# A minibinder against a Chloroflexota peptidyl-prolyl isomerase

The binder covered a surface of a Chloroflexota peptidyl-prolyl cis-trans isomerase built from aromatic side chains on strands and from loops bearing both hydrophobic and charged groups. All structures and binding changes described here came from computer prediction rather than laboratory measurement.

Target sequence: MTTLLSCSSEVSFEKEAKDTEKTTSEIPTNVNCKNDSYPEEAPKFGNNSEIPYSPLNENLKVIDLKKGTGAEVITDDKVIVHYTGWLEDGCIFDSSYIKGKTASFRIGRQRVIKGWDEGIPGMKIGGIRRLEIGSKFAYGEEGISGTVPENATLIFIVELIDIKRLVQK

Starting minibinder, 75 residues: MSDKEKLKKYYNEFFEKYPGDGFTEADEEVARRGFEKLSNGRKPSKLEIMWSKRIAEDFSPDLKKLTLKLLKRFQ

The predicted pose of the binder on its target:
Amino acid sequence: MTTLLSCSSEVSFEKEAKDTEKTTSEIPTNVNCKNDSYPEEAPKFGNNSEIPYSPLNENLKVIDLKKGTGAEVITDDKVIVHYTGWLEDGCIFDSSYIKGKTASFRIGRQRVIKGWDEGIPGMKIGGIRRLEIGSKFAYGEEGISGTVPENATLIFIVELIDIKRLVQK
Amino acid sequence: MSDKEKLKKYYNEFFEKYPGDGFTEADEEVARRGFEKLSNGRKPSKLEIMWSKRIAEDFSPDLKKLTLKLLKRFQ
């Protein structure tokens, strides 16, 4: 008479698929971030997922953080700006605030990334615009080794200080 | 002075005189890598070619001439 009545399942394995909920804020990167040189008074990255952007197209979203009151940027204008560029994780890859002086660029002539050529027109002097730029309107699949990853979405804040408009003749 | 040595001299002189003028530091970095590769006989990437050409065409006729000449070796 053999009564074996233990329903013993062989659970020597705990199915622990994963606990991958670690925050990635401490993940080492191969990208040179300039955050340590960024002045305290310069614009903050904030929380990009909460920004109420208005899409201009599938590669470009913008929002005015401050509307300007002066002249409006049109194509061919030379703009005088302060700017900061971030990766999506808040790494600063480029900023005029680190140099402590403004920079100038011609808009609409492919002298800057496409996201700027299409995202800066319509700003007025004194305005501040935040831009989210998909990689196709920035540095593409290639990126910039050590600075901008492949296929990176970029976040910019651009402060329009002045416009230098060419006078014909 | 060889074309490669002239290129290296010209782009260094240009960026020393016009650091970040009319282009961002990130755009300058891409262009510099293009010029450095050309001056060393290496093939630049597509993005590096694009930015090196844009900068050379707008800011320096001498740099433009050498850049286009050396690029022909890879096309």

The binder met the target through helices 2 and 3 and the loops leading into them. A script chose the substitutions, and each mutant was built on and compared with the working design, meaning the best one up to that point. Residues belong to the binder unless marked as the target's.

## Around the start of helix 2

The first mutant combined T24->Y and E25->S. Loop residue T24 had rested against target Y83 and F105. E25, in helix 2, had formed salt bridges with target K34 and K99 and a backbone hydrogen bond to target D94. The takeaway was that predicted binding deteriorated sharply. The model could not place the mutant reliably. Tyrosine may have crowded the aromatic patch, and serine offered the lysines no charge, but the effects could not be separated.

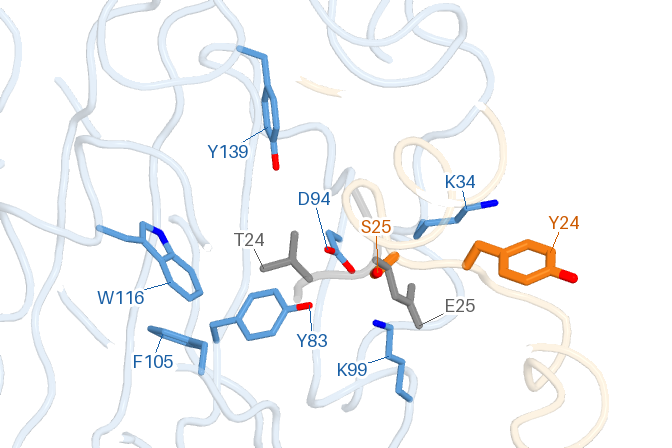
T24->Y and E25->S near target K34, Y83, D94, K99 and F105, with old side chains in gray, new ones in orange and target residues in blue. Throughout, dashed lines are the polar contacts of just the one model drawn; a bond that most other predictions lack is treated as absent in the text.

D27->R came with E48->N. D27, in helix 2, had packed against and hydrogen-bonded to target Y139, while E48, in helix 3, had sat near the like charge of target E142. Against the target, this mutant was predicted to perform far worse than the working design. No dependable binding mode emerged. Arginine may have been too long for position 27, outweighing any relief of repulsion at position 48.

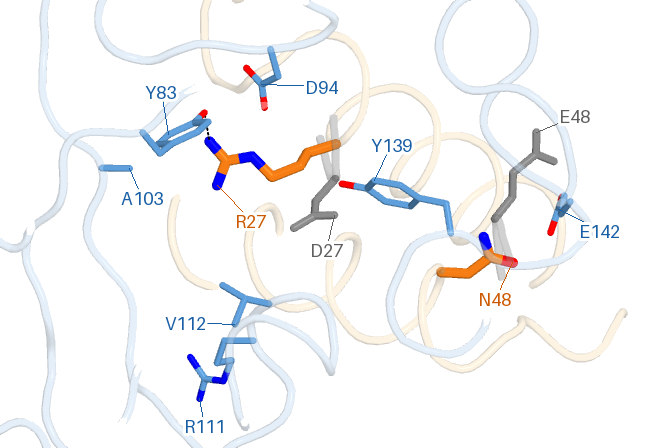
D27->R and E48->N, with target residues including R111, V112, Y139 and E142.

D27->E and E29->D exchanged the lengths of two acids in helix 2. D27 had bonded to target Y139, and E29 had lain against target I144 while hydrogen-bonding to target T147. Per the model, the pair probably impaired recognition severely. E27 touched target V112 instead of Y139, D29 only grazed its former partners, and A26 lost its packing on target Y139. Since the charges were unchanged, side-chain reach was the likely problem.

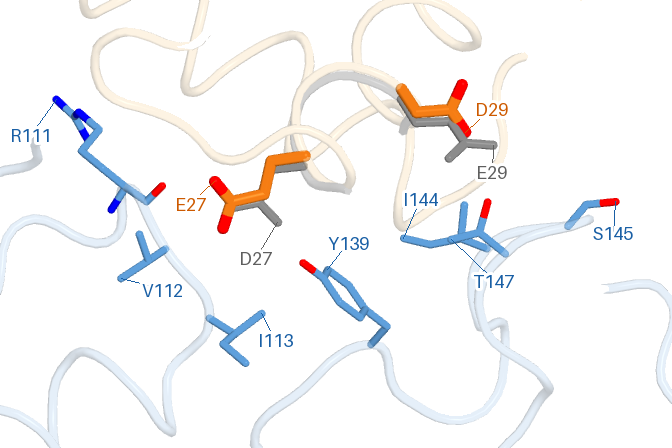
D27->E and E29->D beside target V112, Y139, I144 and T147.

D27->E was also paired with W51->H. D27 had engaged target Y139, and W51, in helix 3, had spread across target R111, V112 and I113. If tested, this mutant would be expected to come out far behind the working design. Its position on the target was uncertain. Histidine offered less nonpolar surface than tryptophan, although the longer acid at position 27 could equally have been responsible.

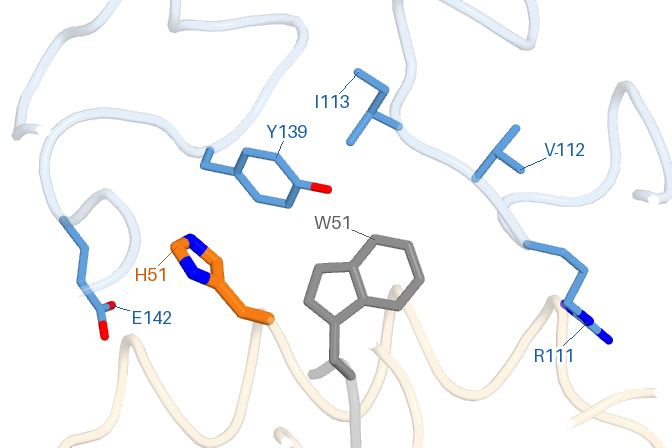
W51->H laid onto the earlier design's pose, near target R111, V112, I113 and Y139.

The next mutant carried D27->S and F59->Y. D27 had contacted target Y139, whereas F59, in helix 3, had no lasting partner on the target. With these substitutions, the modelled complex seemed more tightly bound, and both entered the working design. S27 hydrogen-bonded to target Y139 and added a backbone bond to it, while Y59 still made no consistent contact. W51 also gained packing on target Y139, and F23 on target R111. A small, neutral hydroxyl side chain plausibly let the binder settle closer, though neither substitution was tried alone.

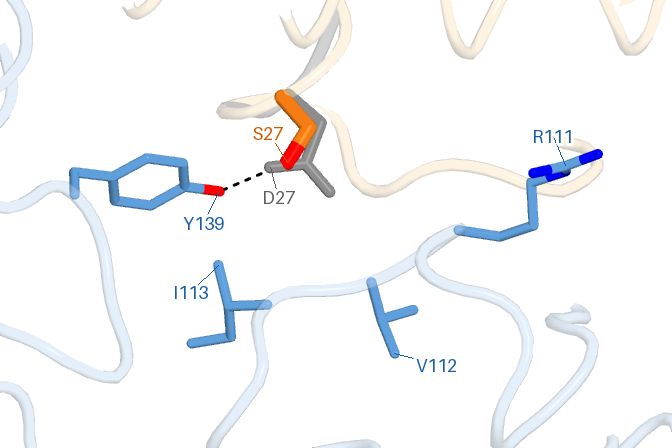
D27->S with target R111, V112, I113 and Y139.

## The loop before helix 2 and the contact helices

G20->V was combined with L47->F. Loop residue G20 had just brushed target A103. L47, in helix 3, had packed against target Y139 and E142, with a backbone hydrogen bond to the latter. The mutant's predicted grip was far looser than before. No trustworthy pose was found. Valine may have restricted a loop that relied on glycine's flexibility, or the phenyl ring may have overfilled leucine's space.

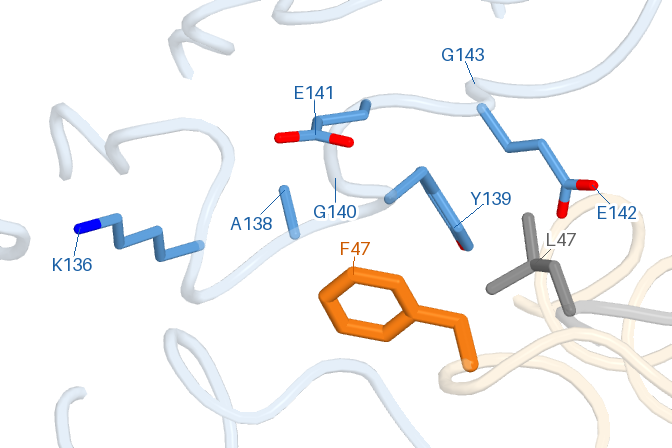
L47->F beside target Y139, G140, E141, E142 and G143.

D21->H and A26->P came next. D21, in the loop, had hydrogen-bonded to target S104. A26, in helix 2, had nestled against target F93, D94 and Y139, its backbone bonding to that aspartate. The computed takeaway was a steep decline in binding. The new contacts could not be read with confidence. Proline has no backbone amide hydrogen to donate, so it may have broken the bond to target D94, although histidine could have contributed too.

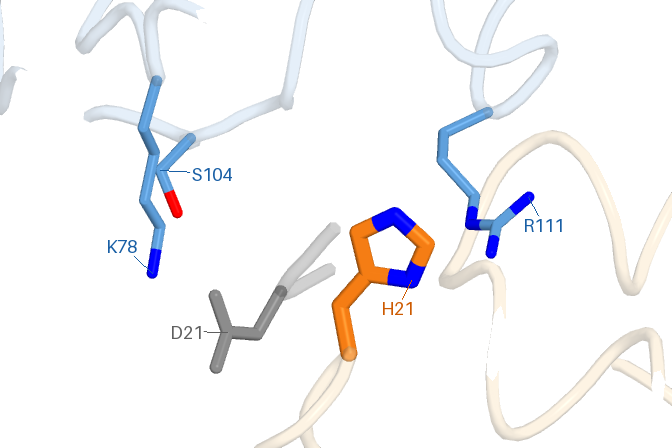
D21->H laid onto the earlier design's pose, with target K78, S104 and R111.

E25->R and R33->D reversed two charges in helix 2. E25 had paired with target K34 and K99, and R33 had hydrogen-bonded to the backbone of target S145. In the prediction, this mutant performed much worse against the target than the working design. R25 kept the backbone bond to target D94 but brought positive charge close to both lysines, and D33 had no stable contact. Elsewhere, K46 gained a backbone bond to target E142, and E48 was no longer close to that acid. Those shifts apparently could not offset the new repulsion and lost bonds.

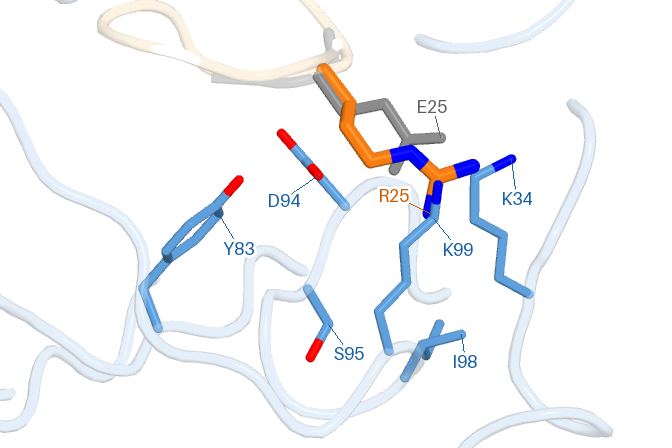
E25->R among target K34, D94, I98 and K99.

F23->Y accompanied L47->M. F23, in the loop, had leaned on target R111, and L47 on target Y139 and E142. According to the model, the pair probably impaired recognition. Y23 still met target R111, while M47 kept leucine's contacts except the packing on target E142. Helix 2 also lost the A26 packing and S27 backbone bond to target Y139, along with E29's packing on target I144. This suggested that even conservative substitutions could alter how a neighbouring helix sat.

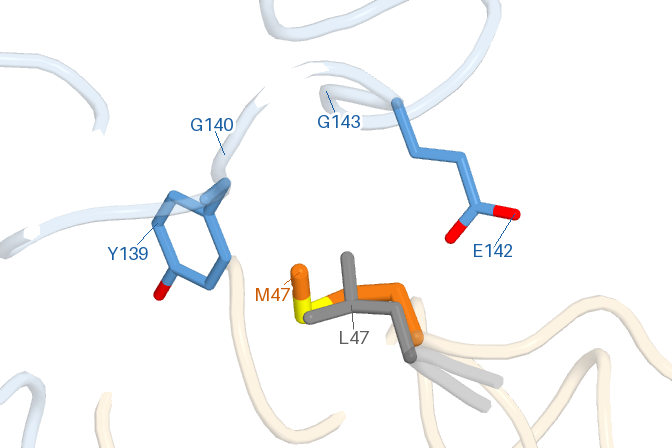
L47->M with target Y139, G140, E142 and G143.

Another mutant joined F23->A to E48->V. F23 had lain on target R111, and E48 near the negative charge of target E142. In a test, it would be expected to finish far behind the working design. The model settled on no clear arrangement. Losing the ring against the arginine was a plausible cause, but valine is also a poorer helix former than glutamate.

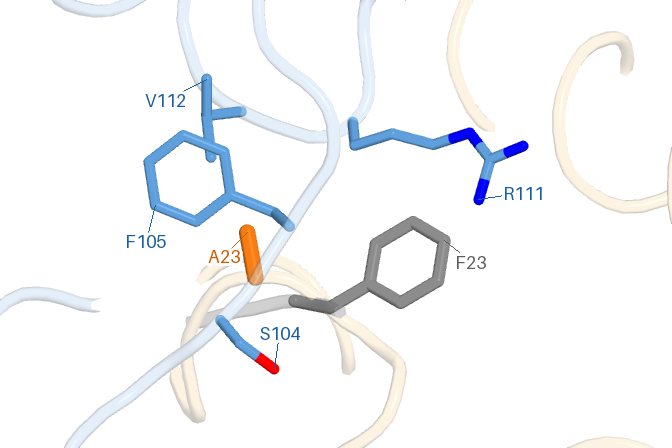
F23->A near target S104, F105, R111 and V112.

F23->S was tried with V30->M. F23 had touched target R111, and V30, in helix 2, had packed against target I144. With this pair, the predicted complex seemed much more loosely bound. Its geometry was unreliable. Serine, like alanine, could not supply an aromatic face, and methionine may have been too long for valine's place.

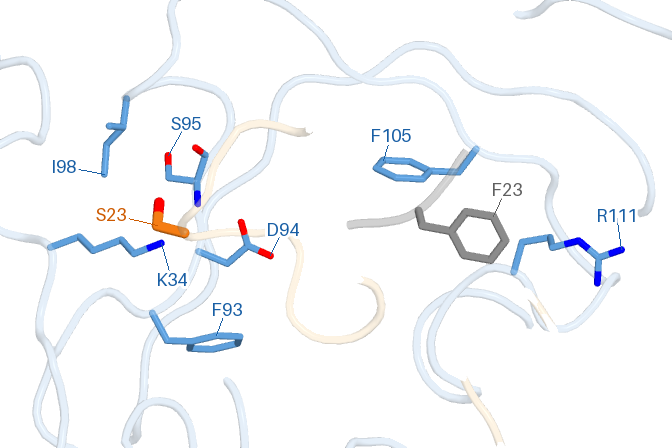
F23->S laid onto the earlier design's pose, with target residues including F93, F105 and R111.

A26->H and S27->M changed adjacent positions in helix 2. A26 had sat against target F93, D94 and Y139, and S27 had hydrogen-bonded to the same tyrosine. This mutant's computed hold on the target was far weaker than before. It could not be positioned with confidence. Both new side chains were larger and methionine lacked a hydroxyl, consistent with a close-fitting site suited to small residues.

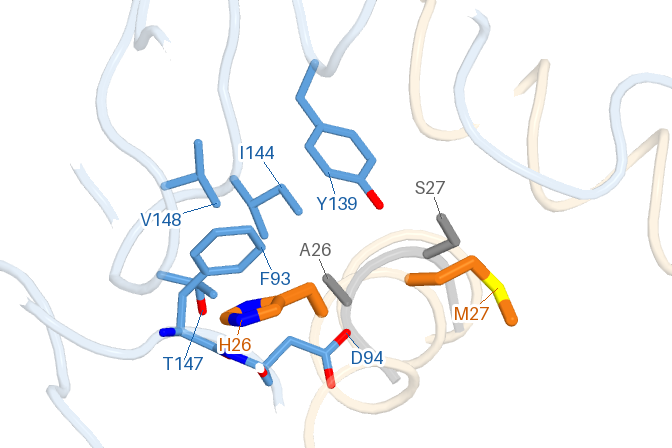
A26->H and S27->M laid onto the earlier design's pose, near target F93, D94, Y139 and I144.

G22->P came with V30->I. Loop residue G22 had shared a backbone-to-backbone hydrogen bond with target S104, and V30 had contacted target I144. The upshot was that predicted binding fell greatly. No convincing complex was obtained. Proline's constrained backbone may have prevented pairing with the target strand, though isoleucine's extra bulk could not be excluded as a cause.

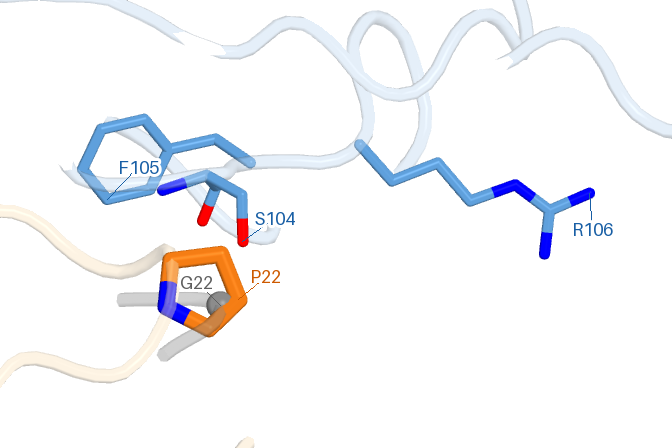
G22->P laid onto the earlier design's pose, beside target S104, F105 and R106.

## The outer helices and the flanks of the interface

K8->R, in helix 1, was paired with R73->E, in helix 4. Neither old residue had made lasting contact with the target. This mutant was predicted to perform better against the target than the working design, and it took over that role. The new residues had no consistent target partners either, so the contacts did not explain the gain. An effect on the binder's own fold or overall charge was possible.

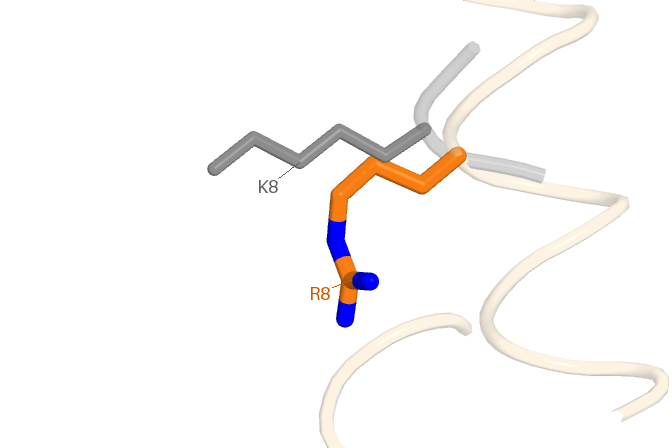
K8->R, with no target residue close enough to be drawn.

D21->E and D58->F followed. In this working design D21 only grazed target S104, while D58, in helix 3, packed against target R111 and formed a salt bridge with it. Per the model, the pair probably left recognition about the same, and it was not carried forward. E21 remained a marginal contact, and F58 lay against target R111 without the salt bridge. Aromatic packing on arginine may have made up for the lost charge pair.

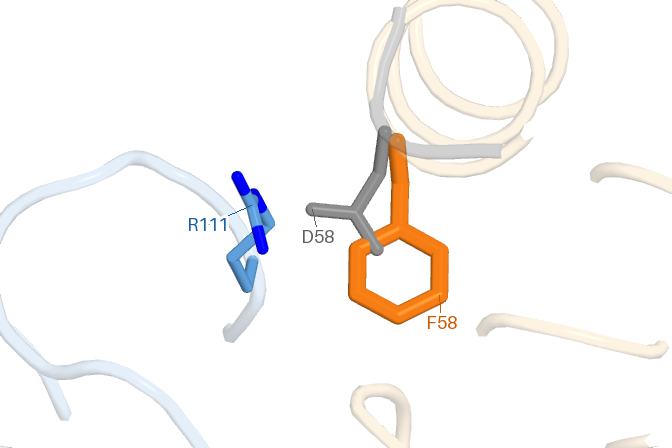
D58->F beside target R111.

V30->A was combined with K65->R. V30 had rested on target I144, and K65, in helix 4, had no regular target contact. If tested, this mutant would be expected to trail the working design by a wide margin. A30 still touched target I144, R65 found no partner, and T24 gained a hydrogen bond to target Y139. These contacts did not account for the drop, though alanine may have filled the space less well than valine.

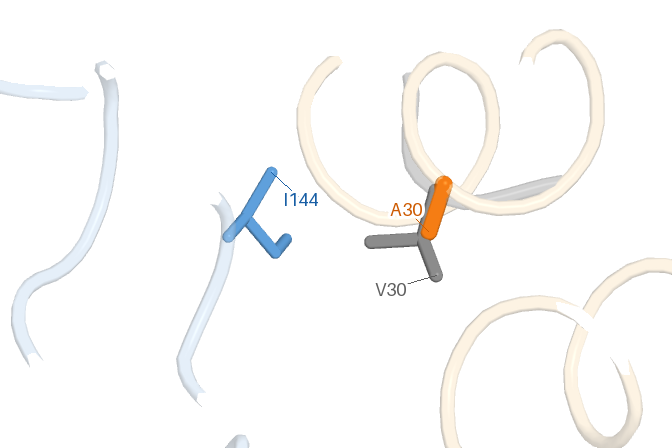
V30->A beside target I144.

## The whole interface

The best design overall carried K8->R, D27->S, F59->Y and R73->E, and it was predicted to bind far better than the starting design.

Final sequence: MSDKEKLRKYYNEFFEKYPGDGFTEASEEVARRGFEKLSNGRKPSKLEIMWSKRIAEDYSPDLKKLTLKLLKEFQ

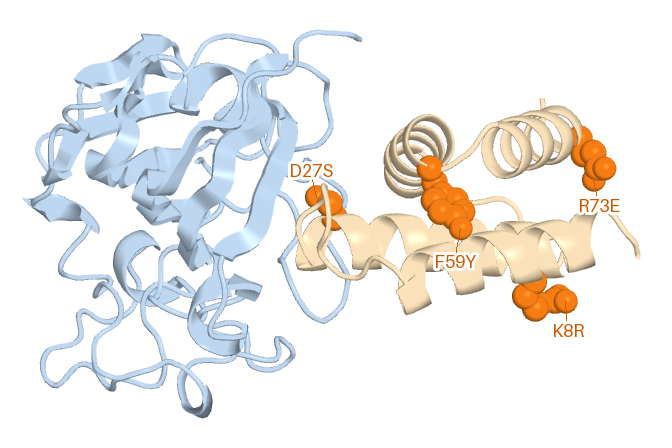
The whole final complex, with the target in pale blue, the binder in pale orange and side chains that differ from the start as orange spheres.

Because substitutions always came in pairs, preferences at single positions remained inferences. The predictions favored small residues near target Y139: alanine at position 26 and a hydrogen-bonding serine at 27. In the preceding loop, they favored a flexible G22 beside target S104, an aromatic F23 on target R111 and a compact T24 against target Y83 and F105.

Along helix 2, the favored design offered an acidic E25 to target K34 and K99, a medium-sized hydrophobic V30 to target I144, and the long polar E29 and R33 to target T147 and S145. Helix 3 supplied hydrophobic packing from L47 and W51 around target Y139, while position 58 appeared to accept either an acid or an aromatic ring against target R111. The predictions argued against bulk at positions 24, 26 and 27, proline at 22 or 26, reversed charges at 25 and 33, resizing V30, and giving up the packing of F23, L47 or W51.